The site on the VbhA family antitoxin from Clavibacter michiganensis posed a problem of mixed chemistry. Its largely helical surface set leucines, valines and alanines among acids and arginines, so a binder had to cover nonpolar patches while accommodating charges of both signs.

Target sequence: MVEKFEIEQRWPELFVGLDEVQRRAVVQSLASAWHEGWVPNREDVENLTEEARGAIDREEYLRRADAAAERRIQAAASSL

Starting design, a 73-residue minibinder: MKLSKSSLIKLIKIASKYIKLKKDIKEIFKEIEEEIDDDNDEKKAIIIQLEVFYQKLNDYYIPEIYSILSSSQ

The predicted pose of the binder on its target:
């Protein structure tokens, strides 16, 4: 039994400025990933919503996503 | 301890899959921009869904890389 998706309630400030289509797409896409076992963090949601509202373009969004992945690798390597 | 030859081969294969998938997704973004107008609500939804997929793709490959690195220690 899957708990109701609560990402917008957790970080409501990140959804400011999104229209209904964008908000729904963000919530539904993240809920799908969550059902598969991936739990987005605040940075993931922030980058996604900033691109959706036009605060950053897609190239910058992709750059931030790659940098976050690299930081995750480096952080785990440091703890080994 | 050092990485086994098998673990190094797995890491190389993971890196290759990662690079190809990221390249394919970026090509899909270009196709969507060329085929669908910027004011289309469906374009907004499709772009967001693919962006979440891109992030998920990174998180799937990161754990597998760590698994291989951990097996070398």

All structures and outcomes here were computed, and none came from a binding measurement. Each round altered the baseline, meaning the best design up to that point.

## Round 1: E51D

Binder Glu51, in the second helix, touched target Leu48 and Tyr61 and paired with Arg58, but lay against the target's own Glu51. It would seem that E51D left predicted affinity where it was. Asp51 kept a backbone hydrogen bond with target Tyr61 and the nearby like charge, while losing the salt bridge, which therefore appeared dispensable. The substitution was not kept.

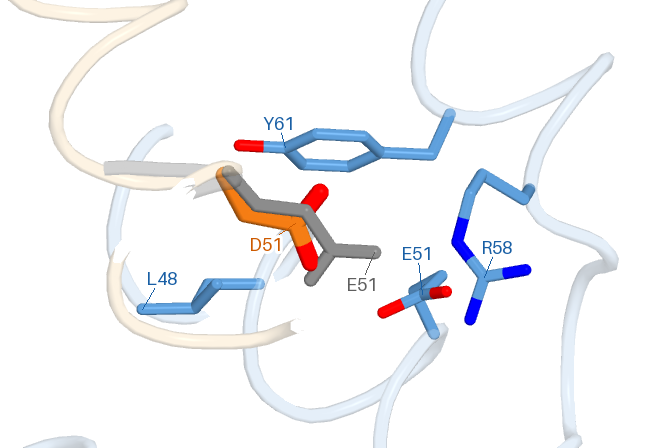
E51D near target Leu48, Glu51, Arg58 and Tyr61, with the old side chain gray, the new one orange and target residues blue. Each close-up shows one of several predicted models, with close polar atoms joined by dashes; only those that persist from model to model count as bonds in the text.

## Round 2: K20R/A45L/E51S

Binder Lys20 had no lasting target contact, Ala45 grazed target Ala25, and Glu51 sat between opposite charges. When K20R/A45L/E51S was introduced, modelled binding was essentially unchanged. Arg20 stayed clear of the target, Leu45 rested on Ala25, and Ser51 hydrogen-bonded to target Glu51. Relief of repulsion may have offset the lost Arg58 bridge, though the three effects could not be separated. The baseline stood.

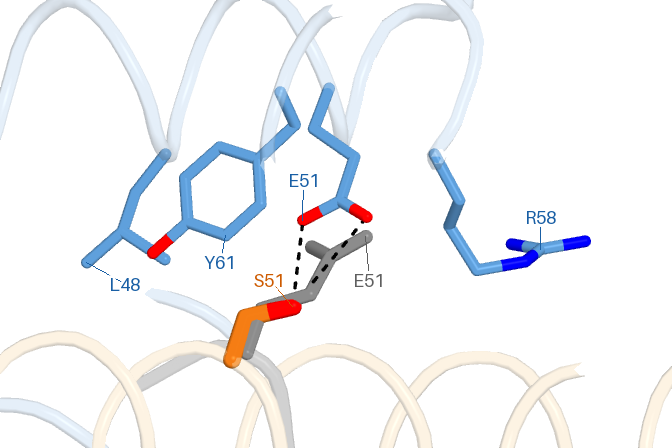
E51S beside target Leu48, Glu51, Arg58 and Tyr61.

## Round 3: Y54K/D59Q/Y60F

Binder Tyr54 lay across target Leu62 and Ala65 and hydrogen-bonded to Asp66. Binder Asp59 engaged target Trp38 and Arg72, while Tyr60 only brushed Glu36. The Y54K/D59Q/Y60F variant was predicted to lose affinity and was dropped. No reliable complex emerged. Removing either the ring at 54 or the salt bridge at 59 could have contributed.

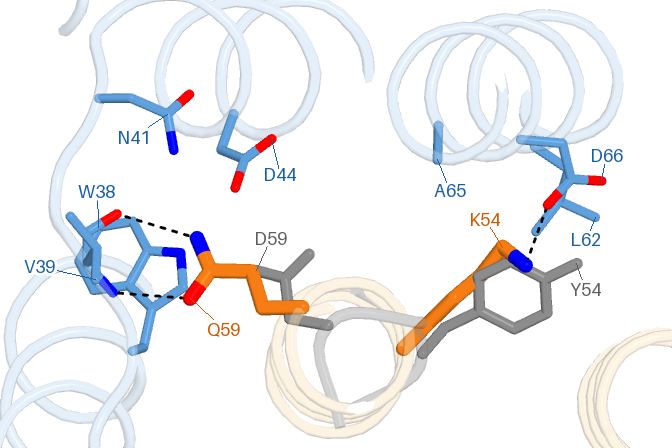
Y54K and D59Q among target Trp38, Asp44, Leu62, Ala65 and Asp66.

## Round 4: V52E

Binder Val52 nestled against target Ser29, Leu30 and Leu48. With V52E, computed affinity fell far below the baseline, and the binder could not be placed with confidence. A carboxylate against two leucines would probably shed water without gaining a compensating partner. Valine stayed.

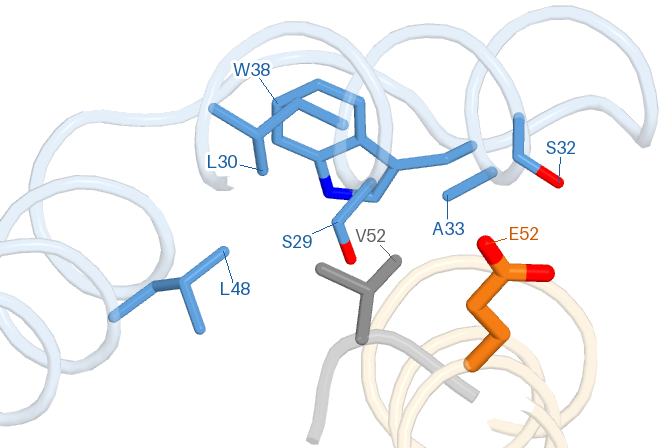
V52E with target Ser29, Leu30, Trp38 and Leu48.

## Round 5: Y54E

Y54E alone replaced the binder ring that covered target Leu62 and Ala65 and bonded to Asp66. If tested, it would be expected to come out behind the baseline. Its binding geometry was uncertain, but glutamate plausibly gave up nonpolar coverage and brought a negative charge toward Asp66. Tyrosine was retained.

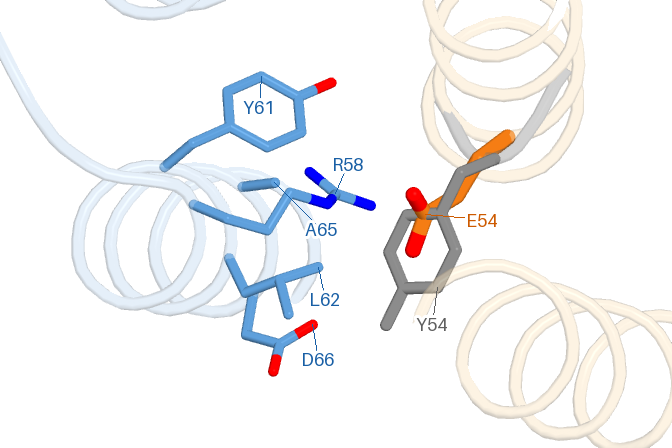
Y54E facing target Leu62, Ala65 and Asp66.

## Round 6: Q55K/N58M/S70K

Binder Gln55 touched target Trp38 and Asp44 and hydrogen-bonded to Tyr61. Binder Asn58 rested on target Ala69, and Ser70 skimmed Leu80. Q55K/N58M/S70K strengthened predicted binding and became the baseline.

Lys55 formed a salt bridge with target Asp44 and lay along Trp38 and Ala65, despite the nearby positive Arg72. Met58 made only glancing contact with target Asp66 and Ala69, and Lys70 leaned on Leu80. The new charge pair was an attractive explanation, but this round could not apportion credit.

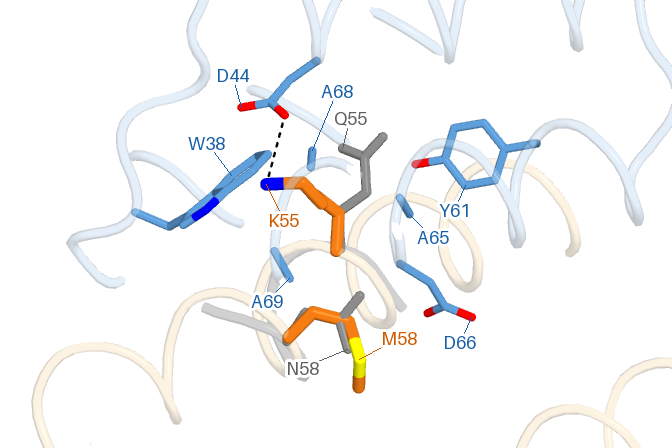
Q55K and N58M near target Trp38, Asp44, Ala65, Asp66 and Ala69.

## Round 7: K22Y/I48V/K55Y

Binder Lys22, in the first helix, paired with target Asp66, and Lys55 paired with Asp44. Binder Ile48 covered target Ala25, Val26 and Leu48. It would seem that K22Y/I48V/K55Y left predicted affinity much lower, and it was set aside. The model gave no dependable arrangement. Two lysine partners for target acids had gone and a nonpolar anchor had shrunk, any of which might have mattered.

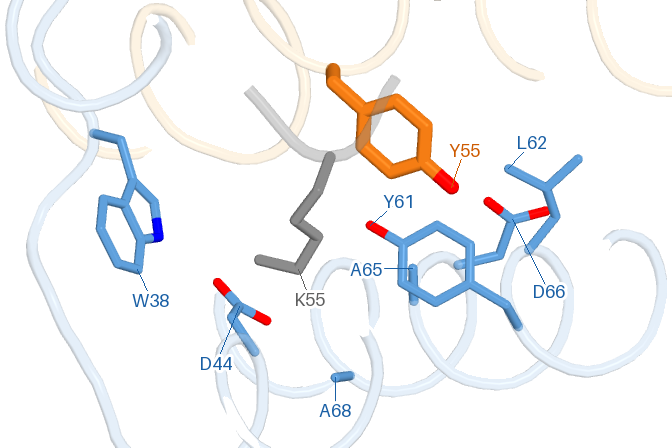
K55Y near target Trp38, Asp44, Tyr61 and Ala65.

## Round 8: V52Y

In this baseline, binder Val52 touched target Trp38 as well as Ser29, Leu30 and Leu48. When V52Y was introduced, modelled binding was severely weakened, with no convincing docked structure. The ring was probably too large for the space. Taken with the glutamate result, this suggested a need for a compact, nonpolar side chain, and valine remained.

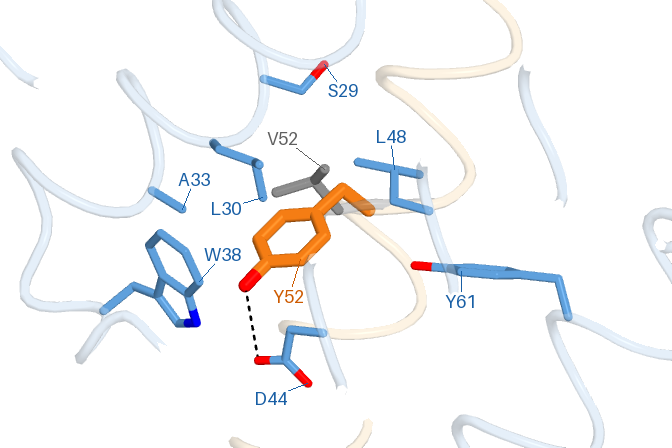
V52Y among target Ser29, Leu30, Trp38 and Leu48.

## Round 9: I48L

Binder Ile48 sat on the patch formed by target Ala25, Val26 and Leu48. The I48L variant was predicted to keep the baseline's affinity. Leucine preserved those contacts and reached target Ala52, while binder Gln49 gained a backbone hydrogen bond with Ser29. The patch apparently accepted either branching pattern at this size. With no clear gain, isoleucine stayed.

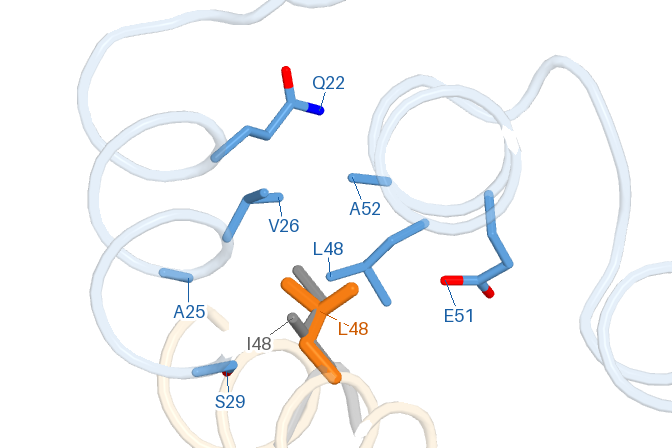
I48L against target Ala25, Val26, Leu48 and Ala52.

## Round 10: K22Y/F29Q/D41I

In the binder's first helix, Lys22 bridged to target Asp66 and Phe29 lay on Arg58 and Leu62. In the second, Asp41 touched target Val21. With K22Y/F29Q/D41I, computed affinity dropped sharply, and the variant was discarded. No trustworthy contacts could be read. The first helix may have lost its hold, although no single substitution could be blamed.

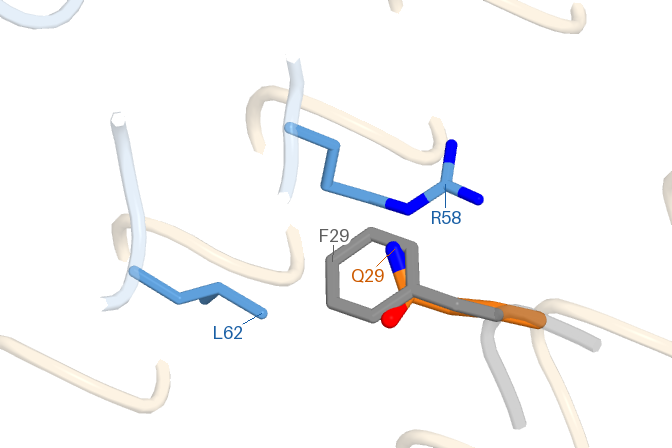
F29Q, overlaid on the baseline pose, beside target Arg58 and Leu62.

## Round 11: S7A

Binder Ser7, early in the first helix, made no persistent contact with the target. If tested, S7A would be expected to come out level with the baseline. Alanine also stayed away from the interface, and any benefit to the helix did not register. It was not carried forward.

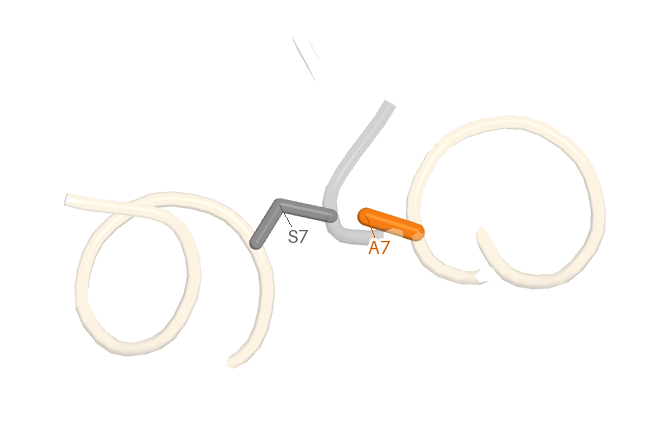
S7A, with no target residue close enough to be drawn.

## Round 12: F29E

Binder Phe29 rested its ring on target Arg58 and Leu62. F29E greatly weakened predicted binding and left the complex poorly defined. Although an acid might have paired with the arginine, the site seemed to prefer a broad nonpolar face that could cover both its side chain and the leucine. Phenylalanine was kept.

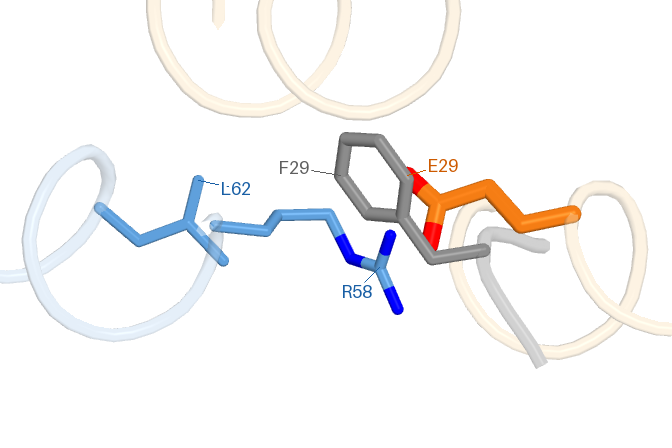
F29E, overlaid on the baseline pose, beside target Arg58 and Leu62.

## Round 13: E51D

E51D returned in the background containing Q55K/N58M/S70K. Here binder Glu51 touched target Glu51 and Tyr61, without a bridge to Arg58. This time the substitution seemed to leave predicted affinity lower, and it was not adopted.

Asp51 kept the Tyr61 contacts and the nearby like charge, and it gained a salt bridge to target Arg58. Binder Lys26 also paired with target Asp66. These contacts did not explain the decline, but the round showed that a substitution neutral in one background could be costly in another.

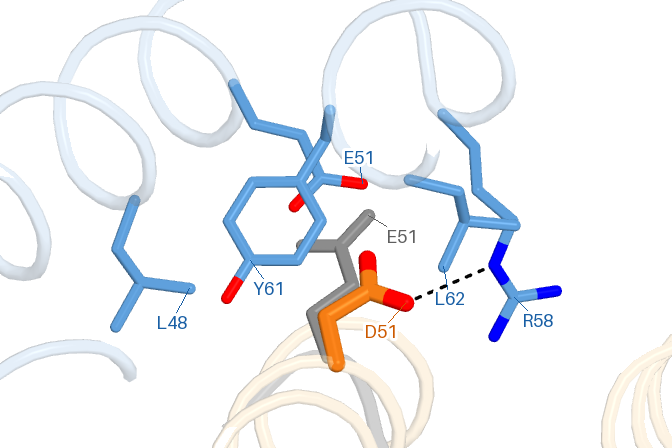
E51D near target Glu51, Arg58, Tyr61 and Leu62.

## Round 14: K55Q

Binder Lys55 bridged to target Asp44 and touched Trp38 and Ala65. When K55Q restored the original glutamine, with Met58 and Lys70 still present, modelled binding was weakened.

Gln55 hydrogen-bonded to target Asp44 and Tyr61 but lost the charge pair and the Ala65 contact. Salt bridges gained elsewhere did not compensate. This reversal isolated lysine as a contributor to the round 6 gain, probably through its pairing with Asp44, and it stayed.

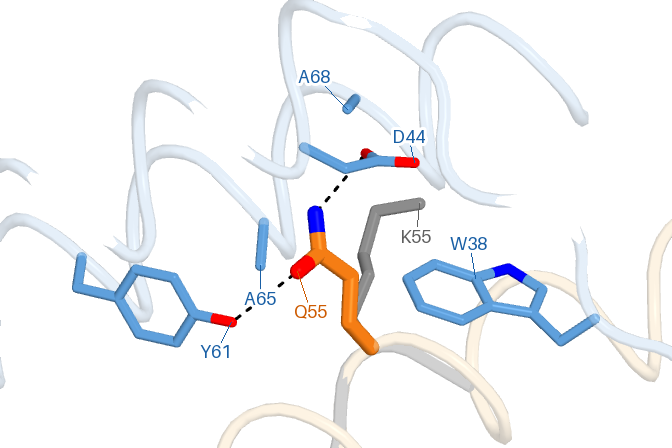
K55Q near target Trp38, Asp44, Tyr61 and Ala65.

## Round 15: I25V/I48L/Y54E

Binder Ile25 had no regular target contact, Ile48 covered target Ala25, Val26 and Leu48, and Tyr54 spanned Leu62, Ala65 and Asp66. The I25V/I48L/Y54E variant was predicted to lose a great deal of affinity, and its placement was unreliable. Y54E was the likeliest cause, since it had been unfavorable alone whereas I48L had been neutral, though I25V was never isolated. The baseline held.

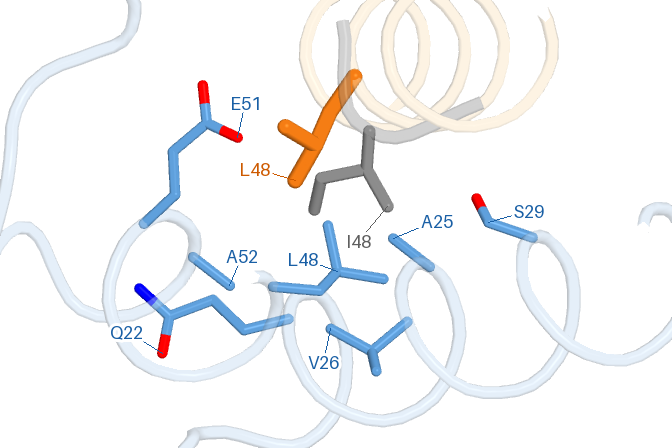
I48L near target Ala25, Val26, Leu48 and Ala52.

## Round 16: I62Y

Binder Ile62, late in the second helix, met target Ala69, Arg72 and Ile73. With I62Y, computed affinity roughly matched the baseline. Tyrosine retained target Ala69 and Ile73 and exchanged Arg72 for Glu70. One bulky side chain apparently served about as well as another, and the substitution was not kept.

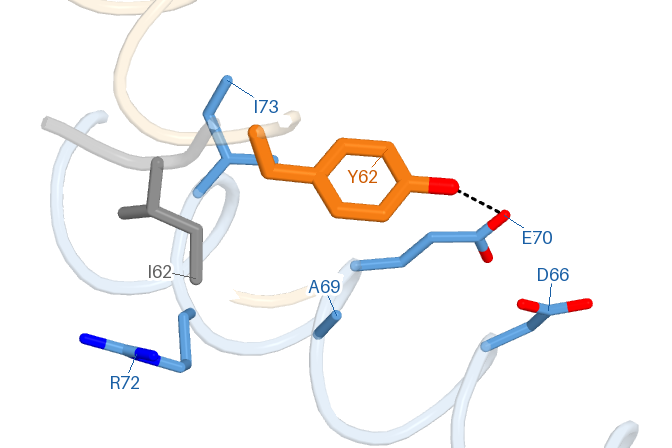
I62Y near target Ala69, Glu70, Arg72 and Ile73.

## Round 17: P63S

Binder Pro63 sat within the second helix and had no sustained contact with the target. If tested, P63S would be expected to come out ahead, and it became the baseline.

Ser63 itself only grazed target Arg72. However, binder Tyr66 gained a hydrogen bond to that residue's backbone, Met58 reached target Ala65, and Lys56 reached Ala33. Proline lacks the amide hydrogen needed for helical hydrogen bonding, so its removal may have let the helix settle along the target.

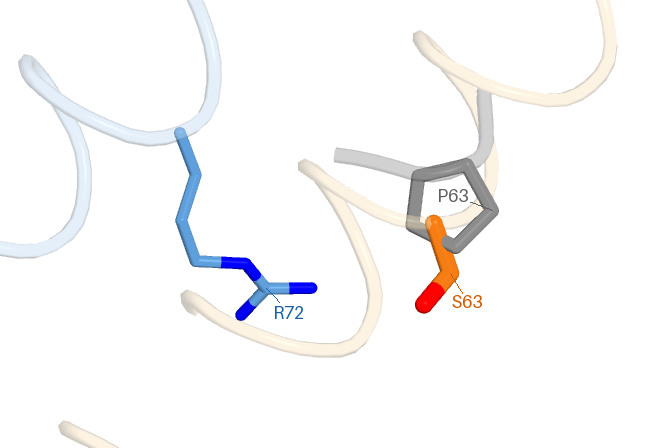
P63S beside target Arg72.

## Round 18: I62A

With Ser63 now beside it, binder Ile62 still touched target Ala69, Arg72 and Ile73. I62A greatly strengthened predicted binding and was kept.

Ala62 retained target Ala69 and Arg72 but no longer reached Ile73. Elsewhere, binder Met58 gained contact with target Ala69, Tyr54 with Asp66 and Lys26 with Leu62, while Val52 and Lys55 lost Trp38. A small, helix-favoring residue may have allowed a closer fit than either isoleucine or tyrosine, although tyrosine had been tried only beside Pro63.

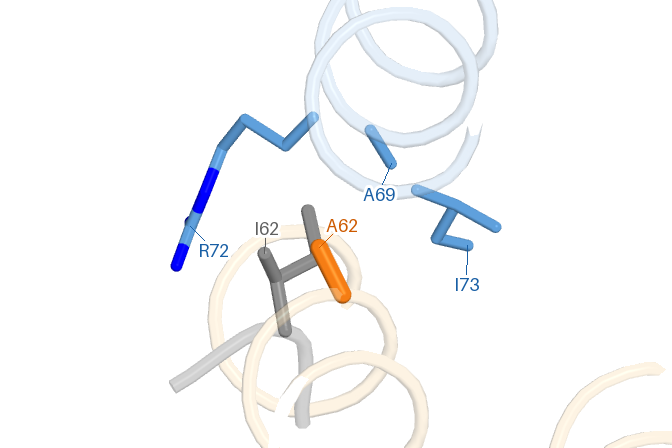
I62A facing target Ala69, Arg72 and Ile73.

## The resulting design

The best design carried Q55K/N58M/I62A/P63S/S70K. It was predicted to bind far better than the starting design, with a confidently modelled interface. Ser63 now hydrogen-bonded to target Arg72, and binder Tyr61, Ile65, Tyr66, Leu69 and Gln73 extended the contact along the target from Ile73 to Leu80.

Final sequence: MKLSKSSLIKLIKIASKYIKLKKDIKEIFKEIEEEIDDDNDEKKAIIIQLEVFYKKLMDYYASEIYSILKSSQ

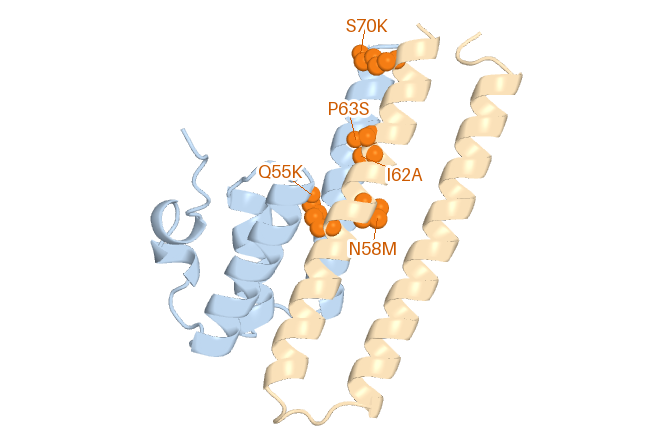
The whole final complex, with the target pale blue, the binder pale orange and side chains that differ from the start as orange spheres.

## What the target favored

The predictions favored a nonpolar core with side chains matched to the available space. Binder position 52 wanted a compact group such as valine against target Leu30 and Leu48, while position 48 accepted isoleucine or leucine over Ala25 and Val26. Aromatic rings suited position 29, on target Arg58 and Leu62, and position 54, where tyrosine also bonded to Asp66.

Beyond that core, the models preferred lysine at binder position 55 opposite target Asp44, alanine at 62 opposite Ala69 and Arg72, and serine over proline at 63. The salt bridges from binder Lys22 to target Asp66 and from Asp59 to Arg72 persisted, but their value was never isolated, nor was that of Met58 or Lys70.

The predictions argued against acids at binder positions 29, 52 and 54, a large ring at 52, and shortening Glu51 to aspartate in the background carrying Q55K/N58M/S70K. Extra contacts alone did not ensure better predicted binding, and the largest single gain came from making a side chain smaller.